Scientist: The target is an HPr-rel-A system PqqD family protein from Gammaproteobacteria: MDDSERLPRRAVLARLAISESGFVFDPTTGHSFIVNETGLVVLRRLQAGSPMRDLIVTLQDDYDAAPAELERDVLEFVGSLRKLVDAQ

The starting nanobody is: QVQLVESGGGLVRPGGSLRLSCAASGSTSGIVLMGWYRQAPGKQRELVARITRTGTTDYADSVKGRFTISRDNAKNAVYLQMNSLKPEDTAVYYCNANDIRNMFEIYWGQGTQVTVSS

Folding the sequences together gives this model.
């Protein structure tokens, strides 16, 4: 399965209502959830269409972690996010 | 699991100083961002300062030049030096931590009261 099938579709990400406090509402499913500030950074970058490699570079600048570790953590977050928004 | 314990709050006169401390314990290896928020009665919780693992800082405009955040990565501790305190700084101050391994969790301390009064 390629990376595009592991990530939420661009249209699904675009429909999410995201507050500065990290509150997220999905009007299609009616679900809401909270992300921390790191999750908000990731979510907004994905919503804007940022490729994974650019996101990892951005996170490296501030978090001082190996790229492979950051990628694994981001993919785990995205997998959990997909369950919240694709459970239809 | 991450636990955050704040200390250093108290009563101080305008113009005075306080130093807040926050120590993280538990599963701390994924903590990448730590910071301080505050909440005054009847107001929403607001960012005061935050610091990344590499030492990059961000401050609310209202505290720039008066407050300094610092971090000890080996101790998983964050500190807030508050100088030139004003009555409008009166609030409960909360430590916050972000774990990249659990981006759906927000870790907060229980808060420490800071009161600036004549």
């Amino acid at each position: 399965m390629d990376d595009s099938e592991r990530l939420p579709r661009r249209a699904v990400l675009a429909r999410l209502a995201i507050s500065e406090s990290g509150f997220v509402f999905d009007p299609t499913t009616g679900h809401s959830f909270i992300v921390n500030e790191t999750g908000l950074v990731v979510l907004r970058r994905l919503q804007a269409g940022s490729p994974m490699r650019d996101l990892i570079v951005t996170l490296q600048d501030d978090y001082d972690a190996a790229p492979a570790e950051l990628e694994r953590d981001v993919l785990e977050f995205v997998g959990s996010l997909r369950k919240l928004v694709d459970a239809q | 699991q991450v636990q955050l314990v704040e200390s250093g709050g108290g009563l101080v006169r305008p113009g005075g100083s306080l130093r807040l401390s926050c120590a993280a314990s538990g599963s701390t290896s994924g903590i990448v961002l730590m910071g301080w928020y505050r909440q005054a009665p009847g107001k929403q919780r607001e960012l005061v300062a935050r610091i990344t693992r590499t030492g990059t800082t961000d401050y609310a405009d209202s505290v720039k030049g008066r407050f300094t955040i610092s971090r000890d990565n080996a101790k998983n501790a964050v500190y807030l030096q508050m100088n030139s305190l004003k009555p409008e700084d009166t609030a409960v101050y909360y430590c916050n931590a972000n774990d990249i391994r659990n981006m759906f969790e927000i870790y907060w301390g229980q808060g420490t009261q800071v009161t600036v009064s004549s």

Numbering sequentially along each chain, where do they meet?

Colleague: The binder's CDR3 runs along target residues F33 to N36 and reaches the helix carrying F77. Its CDR2 meets the target's D61 to D64, and its Y37 and R50 hold the target's E37. All structures and binding effects here are computed, not measured, and reflect how a model judges the interface.

Scientist: Does N98->T in CDR3 make this a weaker binder?

Colleague: Yes, it is predicted to be far weaker, with no reliable pose. N98 rests against the target's N36 and E37 and hydrogen-bonds to the backbone of E37 and T38. Shorter, branched threonine probably cannot reproduce that geometry.

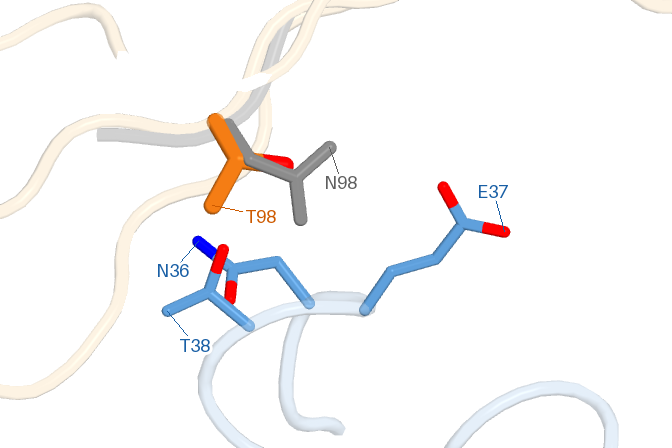
N98->T laid onto the parent's pose near target N36, E37 and T38, with the old side chain gray, the new one orange and target residues blue. Dashes in these pictures mark polar contacts in a single prediction; only those that persist from model to model count as bonds in the text.

Scientist: What would you expect from M103->N?

Colleague: Much weaker binding, likely; the model cannot place this design confidently. M103 pairs its backbone with the target's N36 and packs against T38, G39, V42 and F77. A short polar amide seems a poor filler for that largely hydrophobic pocket.

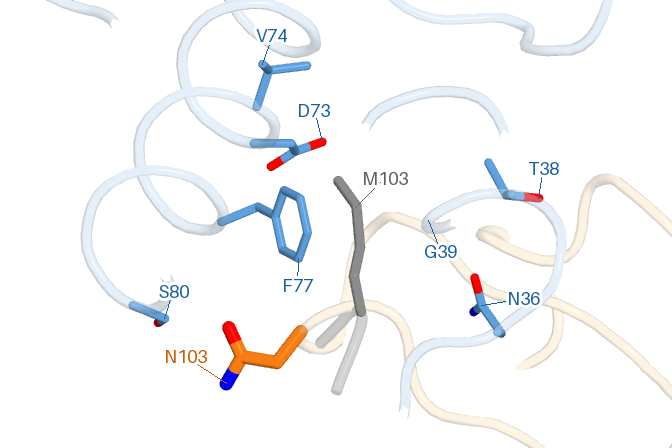
M103->N beside target N36, T38, G39 and F77.

Scientist: Does V32->F in CDR1 sacrifice binding strength?

Colleague: Yes, a great deal in the prediction, and the pose becomes uncertain. V32 leans on the target's Y63, where there may be too little room for a phenyl ring.

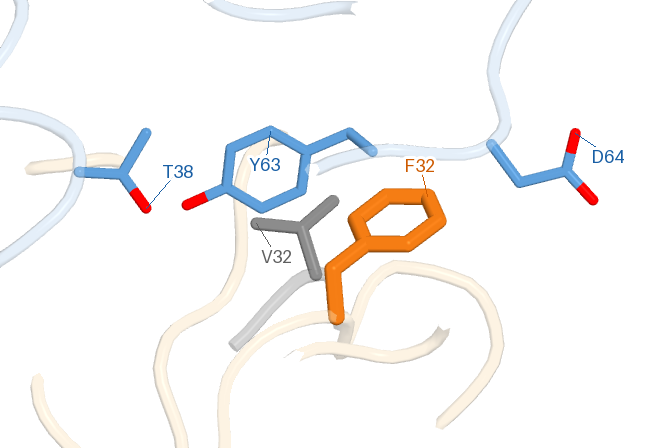
V32->F beside target T38, Y63 and D64.

Scientist: Does R53->L in CDR2 weaken or strengthen binding?

Colleague: It sharply weakens predicted binding, leaving no dependable pose. R53 hydrogen-bonds to the backbone of the target's D62 and Y63 and packs on Y63. Leucine's side chain cannot hydrogen-bond, which may suit this acidic stretch poorly.

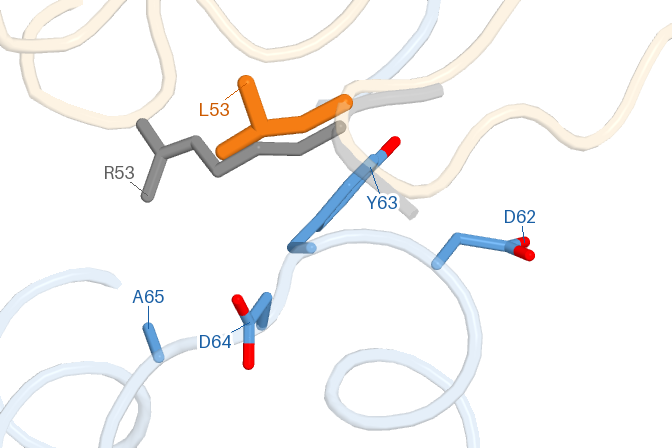
R53->L beside target D62 to A65.

Scientist: Does R50->W make it a weaker binder?

Colleague: Yes, plainly weaker in the model. R50 forms a salt bridge with the target's E37, which neutral tryptophan only grazes. CDR3 contacts shift both ways, but the lost charge pairing is the likeliest cause.

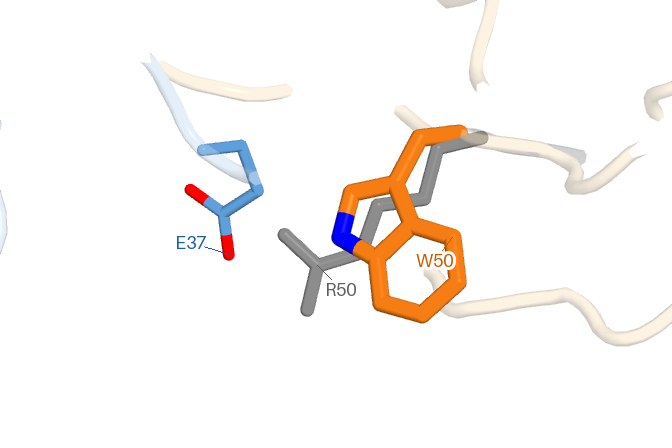
R50->W beside target E37.

Scientist: What would you expect from T54->G?

Colleague: Stronger binding, probably, so this design becomes the parent. T54 hydrogen-bonds to the backbone of the target's D61 and D62 and packs on D62 and D64. Glycine keeps only the backbone-to-backbone bond with D62, and the binder's R53 loses its own. Fewer contacts don't explain a gain; perhaps glycine relieves strain in the turn.

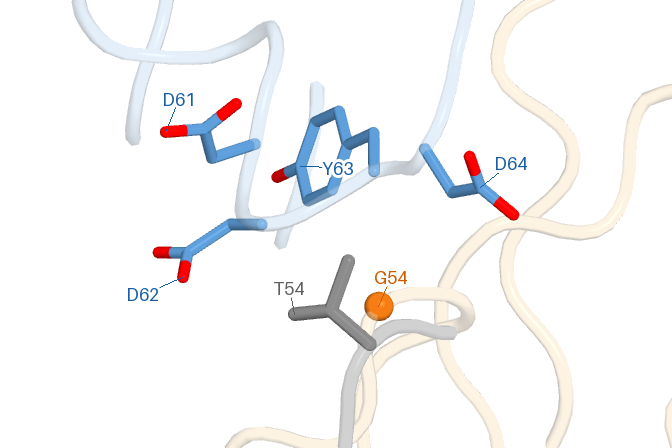
T54->G beside target D61 to D64.

Scientist: Does R53->N sacrifice strength on that new parent?

Colleague: No, predicted strength is about preserved, and the parent stays. Arginine bonds to the target's Y63 backbone and packs on Y63 and D64; asparagine bonds to the D64 backbone and packs there. The binder's T56 loses its bond to target D62, while its D99 gains one to N36. Positive charge appears dispensable at 53.

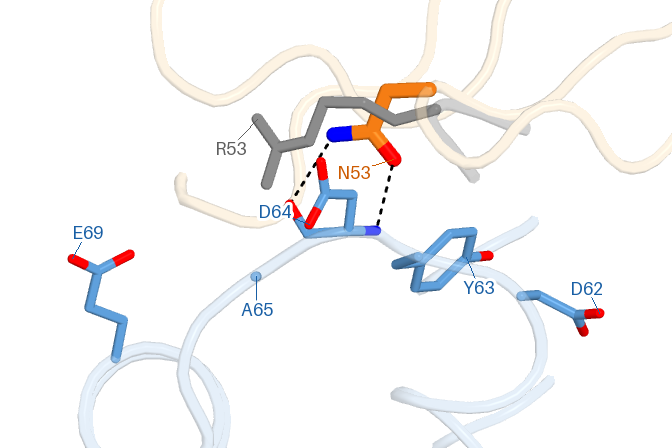
R53->N beside target D62 to A65 and E69.

Scientist: Does D99->G in CDR3 weaken or strengthen binding?

Colleague: It greatly weakens modelled binding, and no convincing pose emerges. D99 only brushes the target's N36, so its contacts don't account for this. Aspartate may help hold CDR3 in shape.

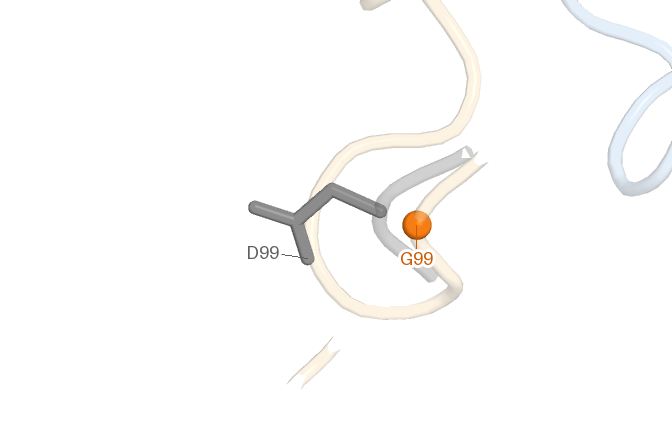
D99->G, with no target residue near enough to draw.

Scientist: Does R53->Y make it a weaker binder?

Colleague: Yes, far weaker by prediction, without a trustworthy pose. Arginine's bond to the target's Y63 backbone comes from a slender, flexible residue. Tyrosine has a hydroxyl, but its rigid ring may fit badly beside Y63 and D64.

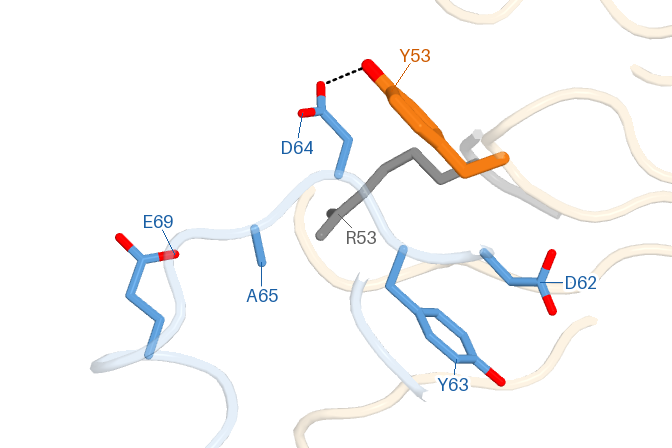
R53->Y beside target D62 to A65 and E69.

Scientist: What would you expect from F104->E?

Colleague: Expect weaker binding, likely. F104 nestles among the target's F33, V35, F77, S80, L81 and L84, whereas glutamate keeps only the F33 contact. This oily patch presumably offers a charge little in exchange for the water it would shed.

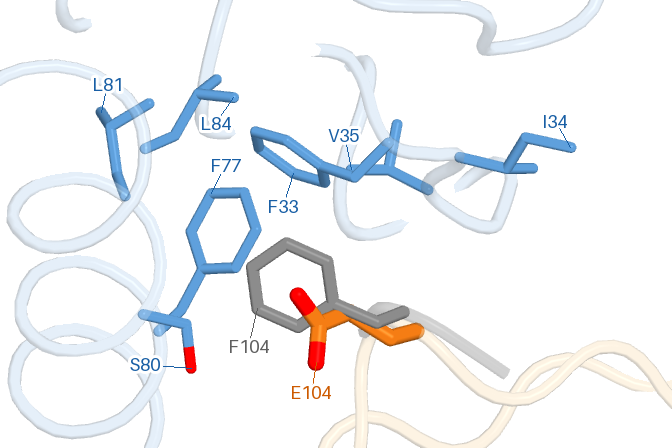
F104->E beside target F33, V35, F77, S80, L81 and L84.

Scientist: Does N102->R sacrifice strength?

Colleague: No, predicted strength improves, and the substitution joins T54->G in the parent. Both residues bond to the target's N36 through their backbone. Nearby, the binder's D99 gains a backbone bond to N36, I106 picks up target V35, and N98 trades a bond to the T38 backbone for one to E37. The benefit may be indirect, through loop shape or added positive charge near an acidic target.

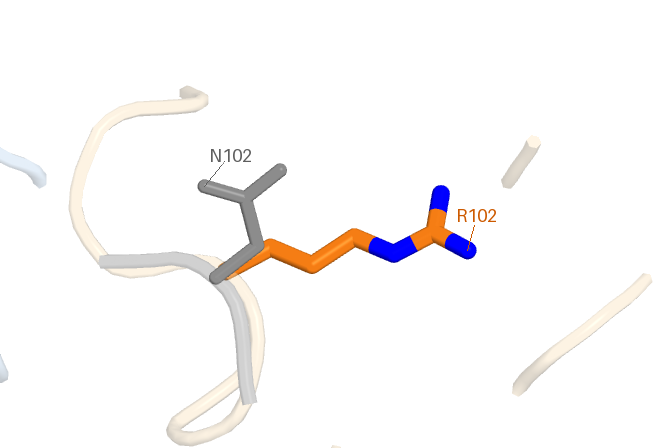
N102->R, with no target residue near enough to draw.

Scientist: Does I106->Q weaken or strengthen binding?

Colleague: It strengthens predicted binding and is carried forward too. Isoleucine packs on the target's I34, V35 and N36. Glutamine still packs on I34 and N36 and adds hydrogen bonds to the backbone of S21 and V35, although the binder's N98 loses its new bond to E37. The amide seems to satisfy backbone groups that a hydrocarbon cannot.

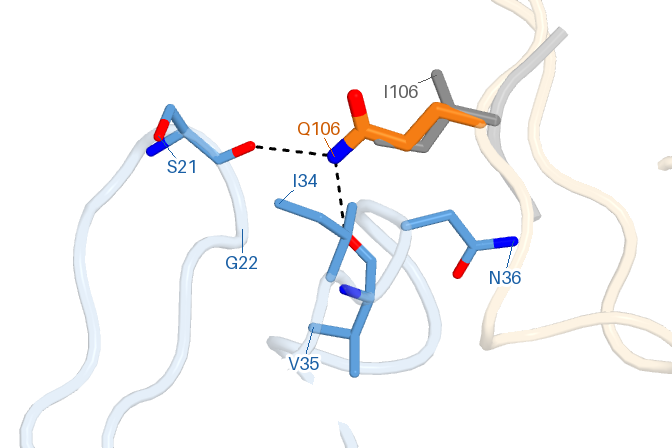
I106->Q beside target S21, G22, I34, V35 and N36.

Scientist: Does R53->W make this parent a weaker binder?

Colleague: Yes, much weaker in the model, which finds no credible pose. Here R53 bonds to the backbone of the target's Y63 and D64 and packs on D64. As with leucine and tyrosine, a largely hydrophobic side chain seems ill suited to this polar spot.

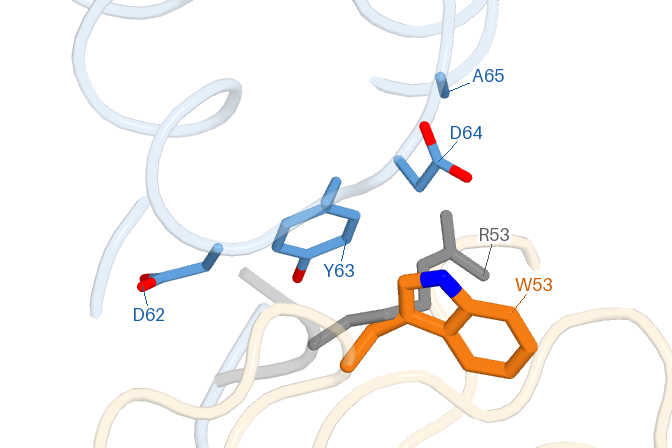
R53->W beside target D62 to A65.

Scientist: What would you expect from I100->Y?

Colleague: Far weaker binding, probably, with the pose left in doubt. I100 fits among the target's T38, Y63 and D73, and tyrosine is plausibly too large for that gap.

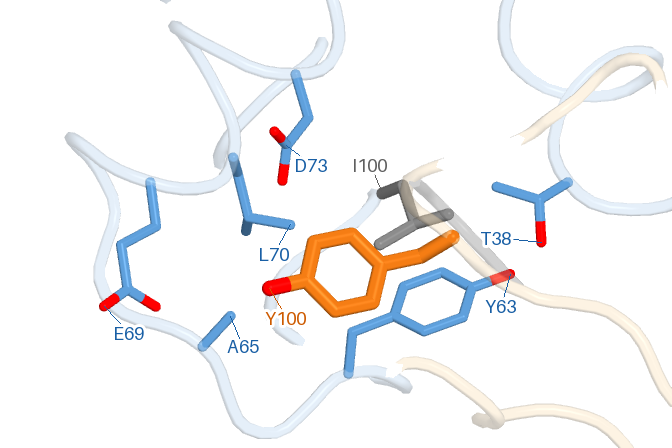
I100->Y beside target T38, Y63, L70 and D73.

Scientist: Does R53->N sacrifice strength now that the parent has R102 and Q106?

Colleague: No, predicted strength again holds about level, and the parent keeps arginine. Asparagine retains the packing and backbone bond at the target's D64 but drops the Y63 bond, while the binder's G54 and T56 lose theirs to D62. The contacts don't show what offsets those losses.

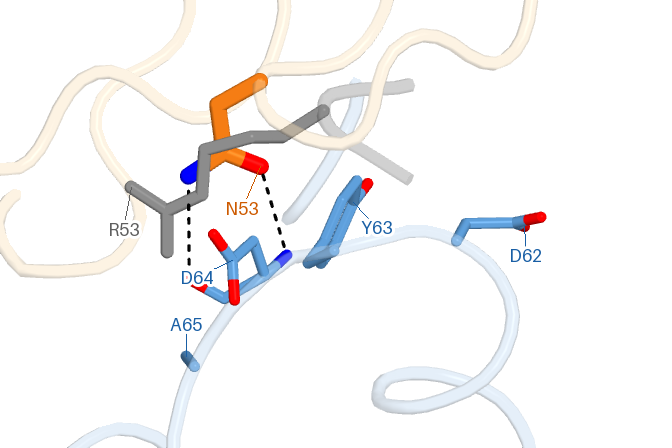
R53->N beside target D62 to A65.

Scientist: Does R102->T weaken or strengthen binding?

Colleague: It heavily weakens computed binding, and the pose is no longer reliable. R102 bonds to the target's N36 only through its backbone, so direct contacts offer no explanation. Unlike asparagine and arginine, threonine branches next to the backbone and might distort the loop.

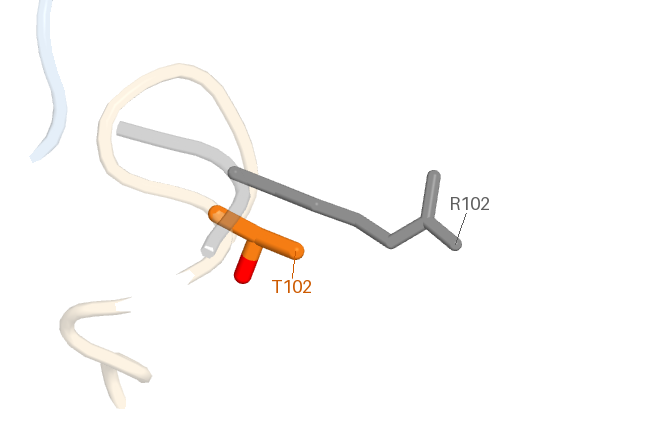
R102->T, with no target residue near enough to draw.

Scientist: Does D99->K make it a weaker binder?

Colleague: Yes, it is predicted to be far weaker. Lysine keeps aspartate's backbone bond to the target's N36 and adds one to T38, and the binder's M103 gains target V74, so the contacts don't explain the drop. Taken with the glycine result, it suggests aspartate supports the loop, perhaps by balancing the neighbouring arginines.

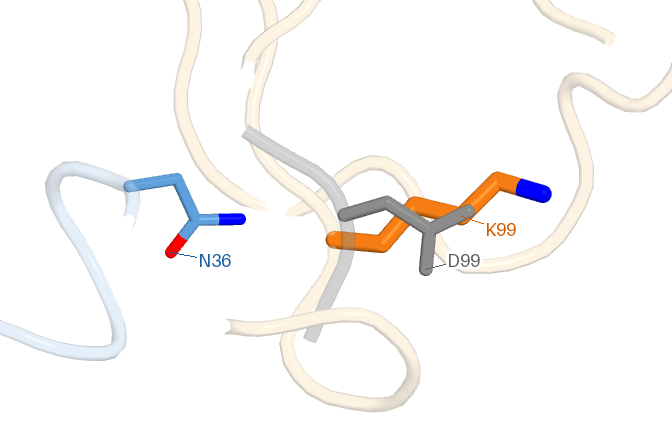
D99->K beside target N36.

Scientist: Which design comes out best overall?

Colleague: The one combining T54->G, N102->R and I106->Q. It has a confidently modelled interface and is predicted to bind far better than the start: QVQLVESGGGLVRPGGSLRLSCAASGSTSGIVLMGWYRQAPGKQRELVARITRGGTTDYADSVKGRFTISRDNAKNAVYLQMNSLKPEDTAVYYCNANDIRRMFEQYWGQGTQVTVSS

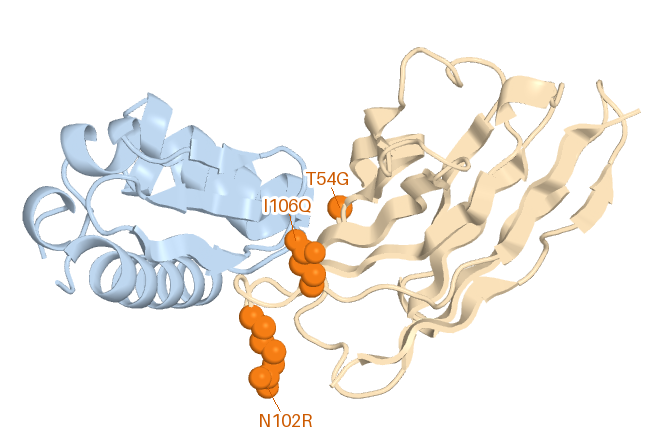
The final complex, with the target pale blue, the binder pale orange and side chains that differ from the start as orange spheres.

Scientist: So what does this target want from a binder?

Colleague: The predictions favor a CDR3 whose backbone bonds to the target's N36, with hydrophobic M103 and F104 covering the patch around target F77. They favor amides at binder positions 98 and 106 to meet the target's backbone, and R50 to pair with target E37. Beside the target's D62 to D64, the binder does best with glycine at 54 and arginine or asparagine at 53. Its D99 and R102 are also preferred, possibly for loop shape.

The same predictions argue against aromatic rings at binder positions 32, 50, 53 and 100, leucine at 53, threonine at 98 or 102, glycine or lysine at 99, and polar replacements at 103 or 104.